# Nanobody substitutions against a bacterial zinc transporter

The target is a bacterial zinc transporter, or possibly one domain of it: MTHDHDHSHDHSHDHNYSQDHDHSHTHGTGQAHSHDHTHELTFEQKLEKLFSHWIDHNDSHKDTFYTWAGRAKEAGLDKIAANIEKAGKLSEDVTLQLRDALNKLKG

Starting nanobody (both chains are numbered sequentially): EVQLVESGGGLVQPGRSLTLSCAASGFISSYNTMGWYRQAPGKQRELVAAILRYGATYADSVKGRFTISRDNAKNSIYLQMNSLRPEDTALYYCAAWITKSALEYWGQGTQVTVSS

Structure prediction before any mutation:
Amino acid sequence: MTHDHDHSHDHSHDHNYSQDHDHSHTHGTGQAHSHDHTHELTFEQKLEKLFSHWIDHNDSHKDTFYTWAGRAKEAGLDKIAANIEKAGKLSEDVTLQLRDALNKLKG
Amino acid sequence: EVQLVESGGGLVQPGRSLTLSCAASGFISSYNTMGWYRQAPGKQRELVAAILRYGATYADSVKGRFTISRDNAKNSIYLQMNSLRPEDTALYYCAAWITKSALEYWGQGTQVTVSS
Repeated sequence: MTHDHDHSHDHSHDHNYSQDHDHSHTHGTGQAHSHDHTHELTFEQKLEKLFSHWIDHNDSHKDTFYTWAGRAKEAGLDKIAANIEKAGKLSEDVTLQLRDALNKLKG
Repeated sequence: EVQLVESGGGLVQPGRSLTLSCAASGFISSYNTMGWYRQAPGKQRELVAAILRYGATYADSVKGRFTISRDNAKNSIYLQMNSLRPEDTALYYCAAWITKSALEYWGQGTQVTVSS
């Protein structure tokens, strides 16, 4: 049993835990089967969760592109580095479009 | 928590310029994207400009007239608005987004009115 948090960044994971936590993430306590609490999300709620996932994932790719553009430049591959850097810049625009769409969805 | 405060709005004649400022109070050193939205009466809020880690993006309607910039030491962004037109009349909001997150922060807005 360990709850310790031994996962600071560059390492971490400082704090591992092996157990099954996932026991019932049921929300909503009534058994009303409208889409308010039992099991299903509305289309808009699904889309909001998907936007959050895409933003997180795309920003991770963007960071990787910038890291490797720098490494390519250090290796003297300037034209290749420029392409990878452009991919990073385009990924920033992708994330911005997703944020703008999320803004419109929330109203 | 982050708070964003806009300033610099006002009433100006068509063709003139204004500079908007947005100062962040609180901690935002993790932000890579901040920007400006605007909302005219009866219209949906629209993105005007955003400053990214490497570069900026602009709505087509303001390209060539507006320039966004960032001063990291002051934790601020600016929007230089040249050649203002009546259709630029709107409440202008500063926004900031946390990296790898859907979290967003908004200011209260500053009014820009372009009228003869």

All structures and binding outcomes here are predictions from modeled complexes, not measurements.

Variant 1. What does K100→S do in the binder's CDR3 loop? Prediction: Predicted affinity falls, and the starting design remains the parent, the best design so far. K100 lies against target D59 and S60, hydrogen-bonds to D59 through its backbone and forms a salt bridge with target D63. The variant cannot be placed reliably, but a short, neutral serine probably suits this acidic patch less well.

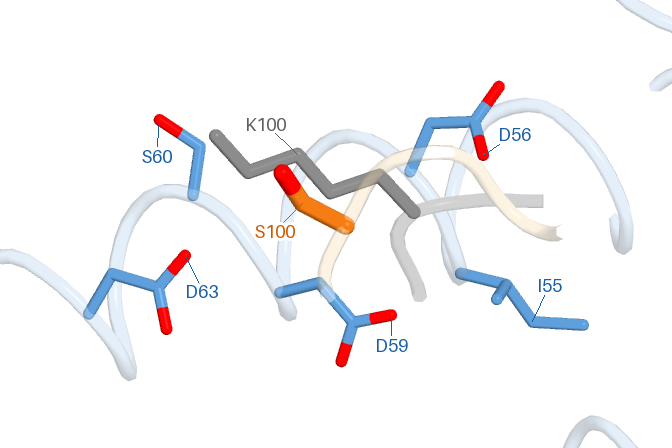
K100→S near target D59, S60 and D63, with the old side chain in gray, the new one in orange and target residues in blue. The close-ups each come from a single predicted structure, whose polar contacts are dashed; the discussion ignores those that don't recur across predictions.

Variant 2. How does T57→D in CDR2 fare alongside I98→E and S101→N in CDR3? Prediction: The combination is predicted to be damaging. In the parent, T57 rests on target L96, while the backbones of I98 and S101 hydrogen-bond to target R99. Aspartate may be a poor neighbor for leucine, but the new contacts are uncertain and no single substitution can be blamed.

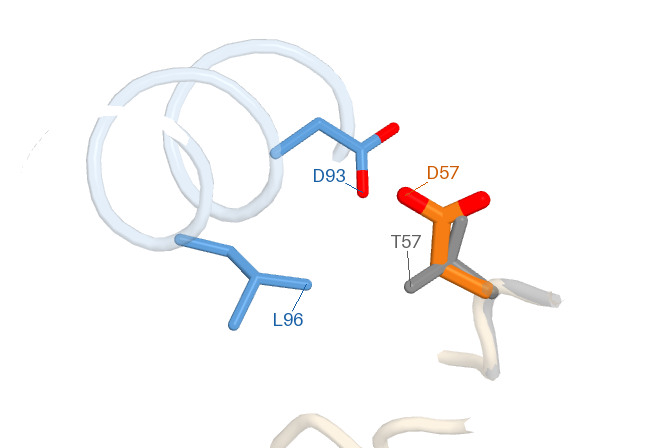
T57→D near target D93 and L96, with the variant laid onto the parent's pose.

Variant 3. What follows from L52→H and R53→Y in CDR2, with W97→Y in CDR3? Prediction: Predicted binding is reduced. The original side chains lie against target E92, Y66 and R99, respectively. Reshaping all three may disturb the fit of both loops, although the model offers no dependable arrangement to confirm this.

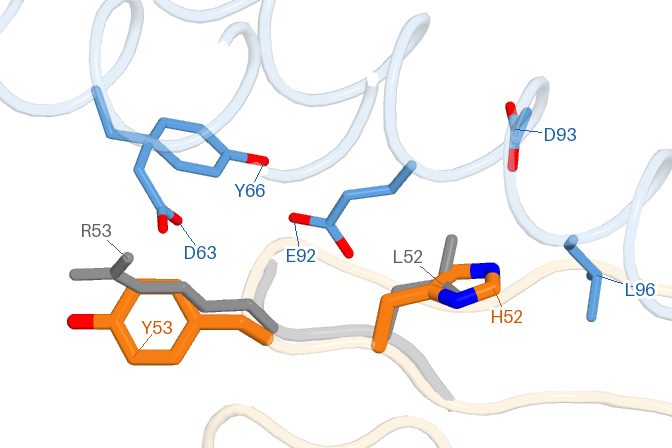
L52→H and R53→Y near target Y66 and E92, superimposed on the parent's pose.

Variant 4. Does E104→D in CDR3 make a difference? Prediction: Predicted affinity falls. Binder E104 forms a salt bridge with target K106. Aspartate keeps the charge but is one carbon shorter, so it may reach the lysine less easily. Its own contacts are unresolved.

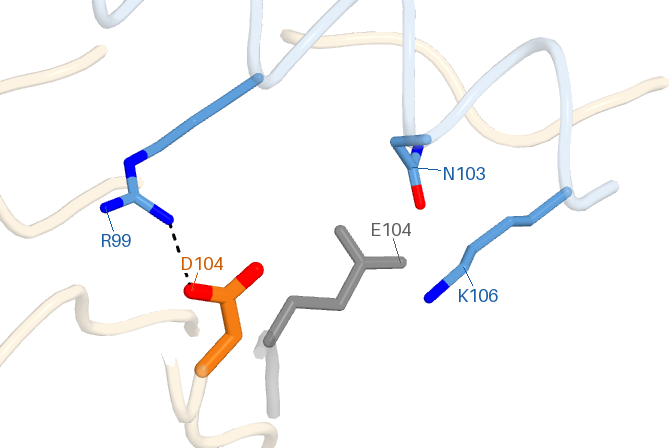
E104→D near target R99, N103 and K106.

Variant 5. What about L52→R, S101→Q and E104→K together? Prediction: This set is predicted to be damaging. In the parent, these positions meet target E92, R99 and K106, respectively. No clear binding geometry emerges for the variant. Reversing the charge opposite K106 is a plausible cost, though it cannot be separated from the other changes.

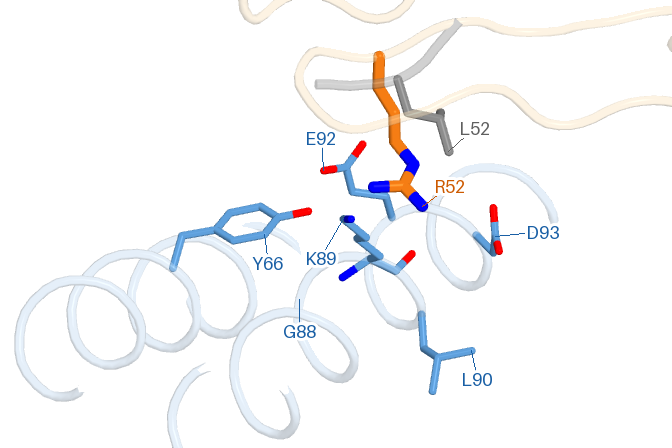
L52→R near target K89, E92 and D93, overlaid on the parent's pose.

Variant 6. How does the binder respond to N32→D in CDR1? Prediction: Its predicted binding is reduced. N32 has no consistent contact with the target, and the variant's position is uncertain, so the contacts do not explain this result.

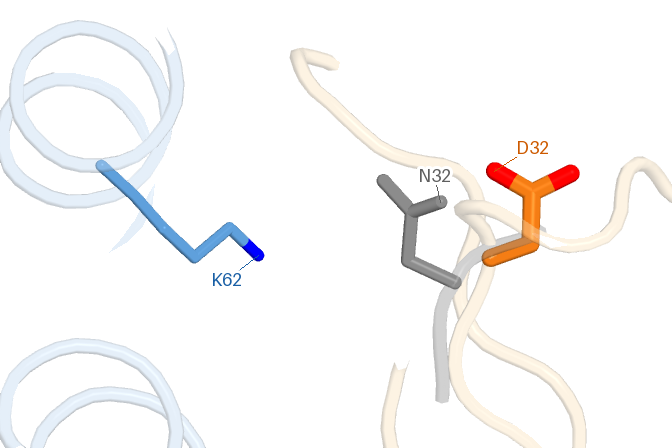
N32→D shown with target K62.

Variant 7. What happens with K100→R in CDR3? Prediction: Predicted affinity rises, and this variant becomes the parent. R100 keeps the contacts with target D59 and S60, including the backbone hydrogen bond, but its salt bridge goes to target D56 instead of D63. Binder T99 also gains a hydrogen bond to target K62. Arginine's broad, positively charged tip may fit this cluster of aspartates better than lysine's does.

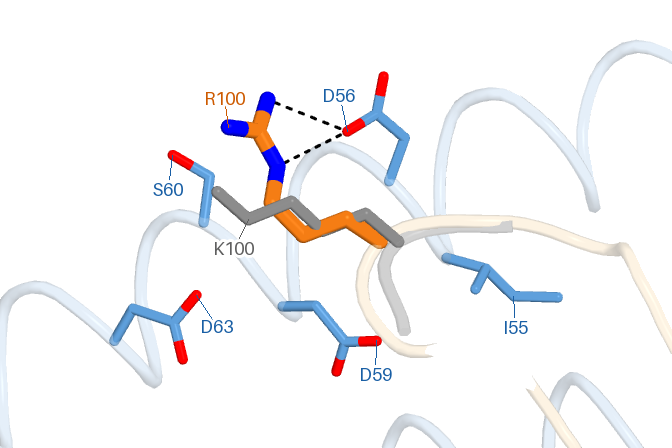
K100→R near target D56, D59, S60 and D63.

Variant 8. What is the effect of Y54→R and T57→I in CDR2, plus R100→A? Prediction: Predicted binding is greatly reduced. The substitutions replace the aromatic ring beside target Y66 and K89, the threonine on target L96 and the charge paired with target D56. The modeled complex is unreliable. Alanine cannot form the salt bridge, but the CDR2 changes may also contribute.

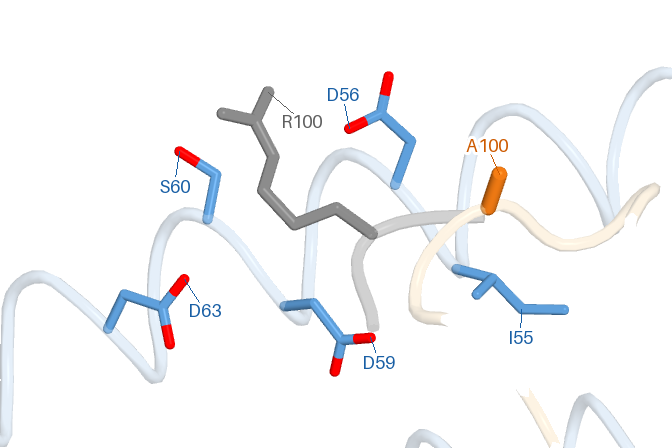
R100→A near target D56, D59 and S60, with the variant laid onto the parent's pose.

Variant 9. Where does L52→G in CDR2 lead? Prediction: The substitution is predicted to be advantageous and joins R100 in the parent. Leucine lies against target E92, which glycine only grazes. Binder Y54 now contacts target K62 and hydrogen-bonds to the backbones of K62 and Y66, while binder T99 and W106 lose their contacts with target K62 and N103, respectively. Removing the side chain may give CDR2 the room or flexibility to settle more closely.

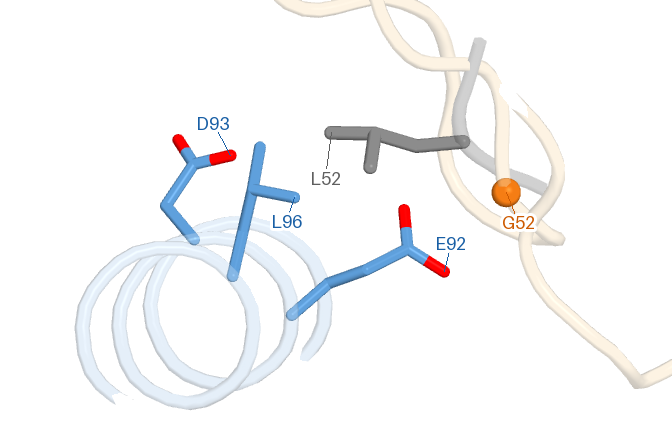
L52→G near target E92, D93 and L96.

Variant 10. What does Y54→R do on its own? Prediction: Predicted affinity falls sharply. Besides its hydrogen bonds to the target backbone, the parent's Y54 nestles among target K62, Y66, G88, K89 and E92. The variant has no trustworthy placement, but arginine probably cannot reproduce the ring's fit in this otherwise unchanged binder.

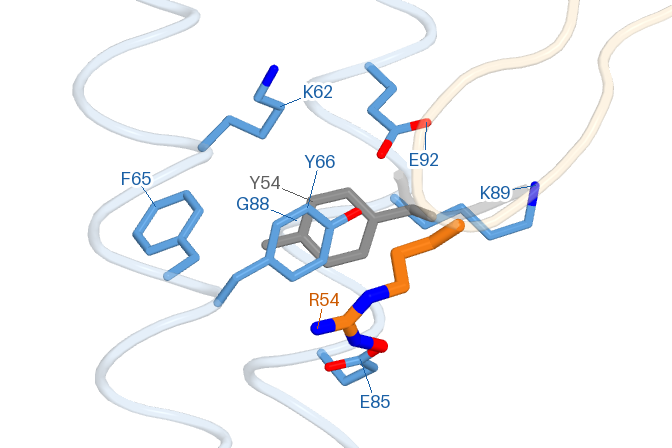
Y54→R near target K62, Y66, G88, K89 and E92.

Variant 11. How does R53→Q in CDR2 compare with the parent? Prediction: Predicted binding is essentially unchanged, and the parent keeps R53. Glutamine preserves the contact with target Y66 and the backbone hydrogen bond to target E92. It adds a hydrogen bond to target K62 without evident benefit.

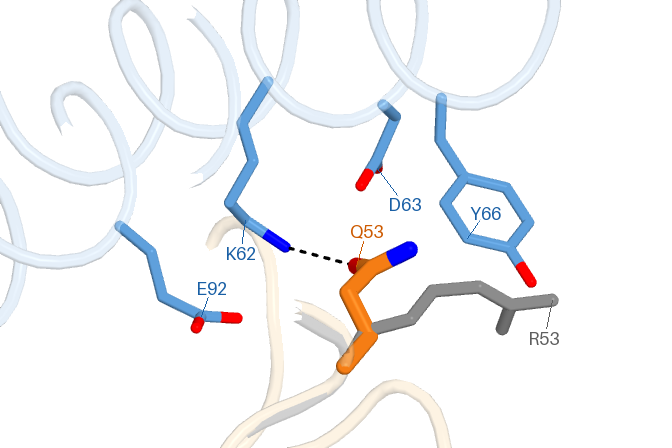
R53→Q near target K62, Y66 and E92.

Variant 12. What comes of T57→S in CDR2? Prediction: It is predicted to be tolerated, with no clear gain, and is not carried forward. Both residues hydrogen-bond to target K89 and D93. Serine loses the contact with target L96, while binder framework residue R45 gains a hydrogen bond to target N103. The shared hydroxyl may matter more than threonine's methyl group.

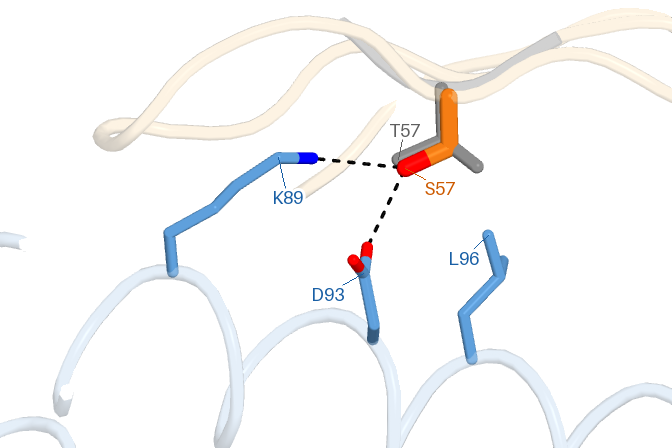
T57→S near target K89, D93 and L96.

Variant 13. And G55→D, in the same loop? Prediction: Predicted binding is much reduced. Glycine only brushes target K89 and E92. Aspartate rests against K89, but binder Y54 loses its contact with target K62 and its hydrogen bonds to the K62 and Y66 backbones. A negative charge near E92 may push the loop out of position.

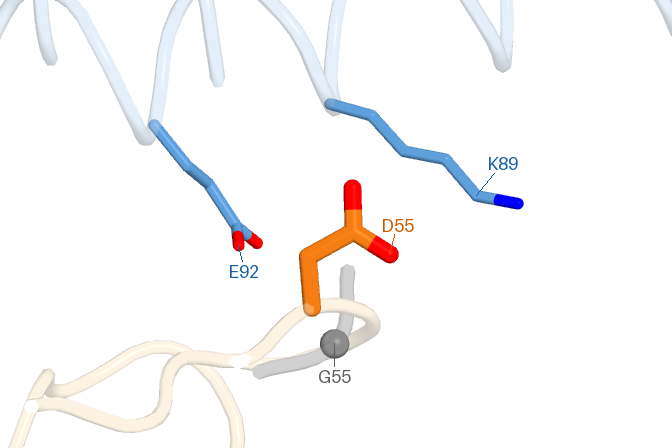
G55→D near target K89 and E92.

Variant 14. What if the substitution is T57→P? Prediction: Predicted affinity falls steeply. Proline lacks the hydroxyl that can hydrogen-bond to target K89 and D93, and it also constrains the backbone. Either could matter, but the model does not settle on a complex.

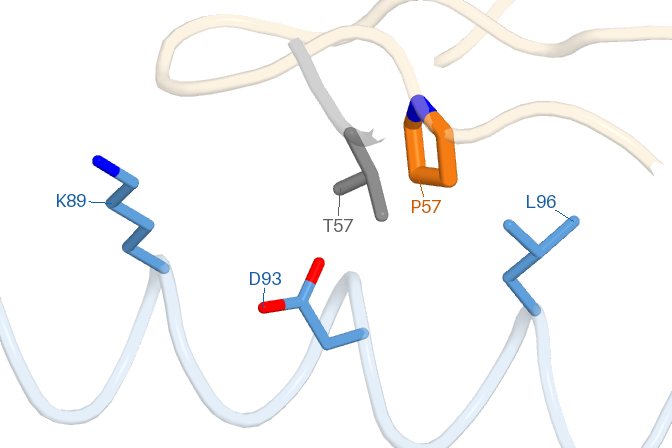
T57→P near target K89, D93 and L96.

Variant 15. How does R53→N fare? Prediction: Predicted affinity stays about level, and R53 again remains. Asparagine still lies against target Y66 and keeps the backbone hydrogen bond to target E92. Together with the glutamine result, this suggests that position 53 does not need a positive charge.

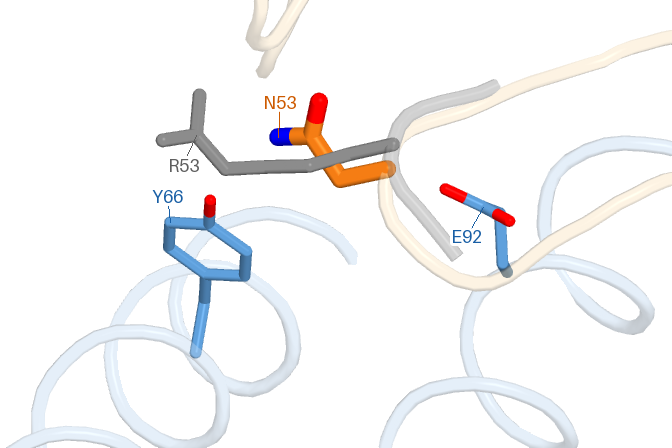
R53→N near target Y66 and E92.

Variant 16. What results from T33→E in CDR1, with R53→Y and A56→K in CDR2? Prediction: The trio is predicted to be severely damaging. In the parent, T33 skims target E92, R53 contacts target Y66 and E92, and the A56 backbone hydrogen-bonds to target K89. Glutamate near E92 and lysine near K89 could each meet repulsion, but the variant's geometry is too uncertain to assign a cause.

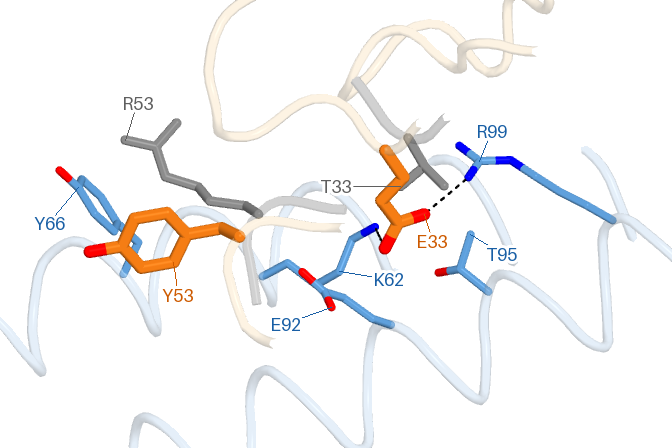
R53→Y and T33→E near target Y66, E92, T95 and R99.

Variant 17. How do Y54→R and G55→S in CDR2 combine with A102→T in CDR3? Prediction: Predicted binding is improved, and all three are kept. R54 loses tyrosine's hydrogen bonds to the target backbone, but stays against target Y66 and K89 and forms a salt bridge with target E85. S55 touches K89 and hydrogen-bonds to target E92 through both side chain and backbone. T102 retains alanine's contact with target S52 and also reaches target L102. Elsewhere, binder T99 gains a hydrogen bond to target D59, while binder A56 and T57 lose theirs to K89. Since Y54→R alone is predicted to be very damaging, one or both companions appear to compensate, perhaps with serine anchoring the loop.

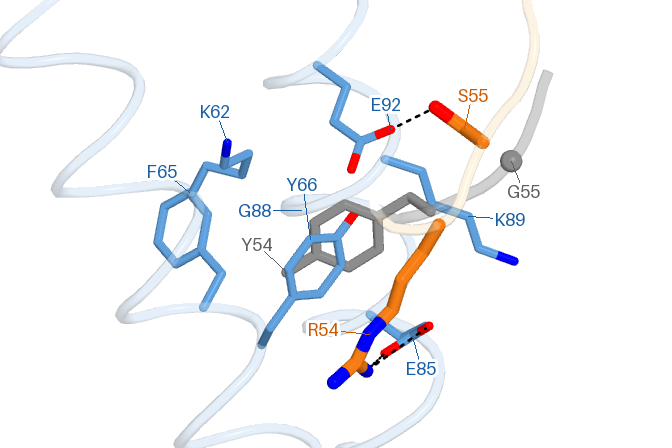
Y54→R and G55→S near target Y66, E85, K89 and E92.

Variant 17 is the best design overall, carrying L52→G, Y54→R, G55→S, K100→R and A102→T. Its predicted binding is greatly improved over the start, although the modeled interface is only moderately certain.

Final sequence: EVQLVESGGGLVQPGRSLTLSCAASGFISSYNTMGWYRQAPGKQRELVAAIGRRSATYADSVKGRFTISRDNAKNSIYLQMNSLRPEDTALYYCAAWITRSTLEYWGQGTQVTVSS

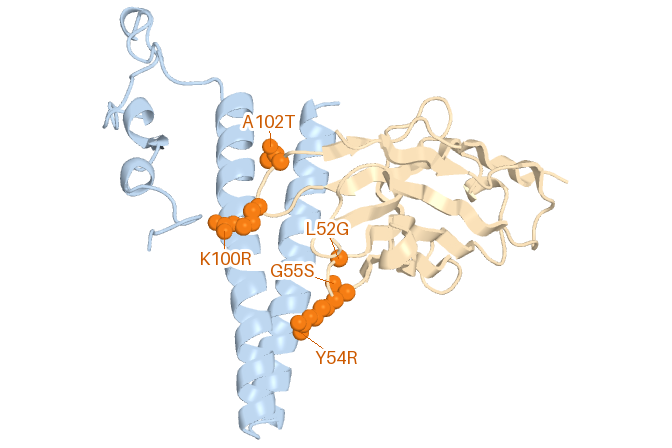
The whole final complex, with the target in pale blue, the binder in pale orange and side chains that differ from the start as orange spheres.

What does this target want from a binder? The predictions favor an interface carried by CDR2 and CDR3 against the target's helices. In CDR3, they favor arginine at 100 facing target D56 and D59, and glutamate over aspartate at 104. Binder W97 and the backbones of 98 and 101 hold target R99. Binder L47 and A50 cover target L96, and binder Y37 hydrogen-bonds to target D100, though these three positions are never varied.

In CDR2, the predictions favor glycine at 52 and a small hydroxyl-bearing residue at 57 near target D93. Position 53 accepts arginine, glutamine or asparagine beside target Y66. Arginine at 54 is favored only in the company of serine at 55 and threonine at 102; without them, tyrosine is strongly preferred.

The predictions argue against aspartate at binder positions 32 and 55, proline at 57 and serine at 100. They also show that a substitution disfavored alone can still belong to a favored combination.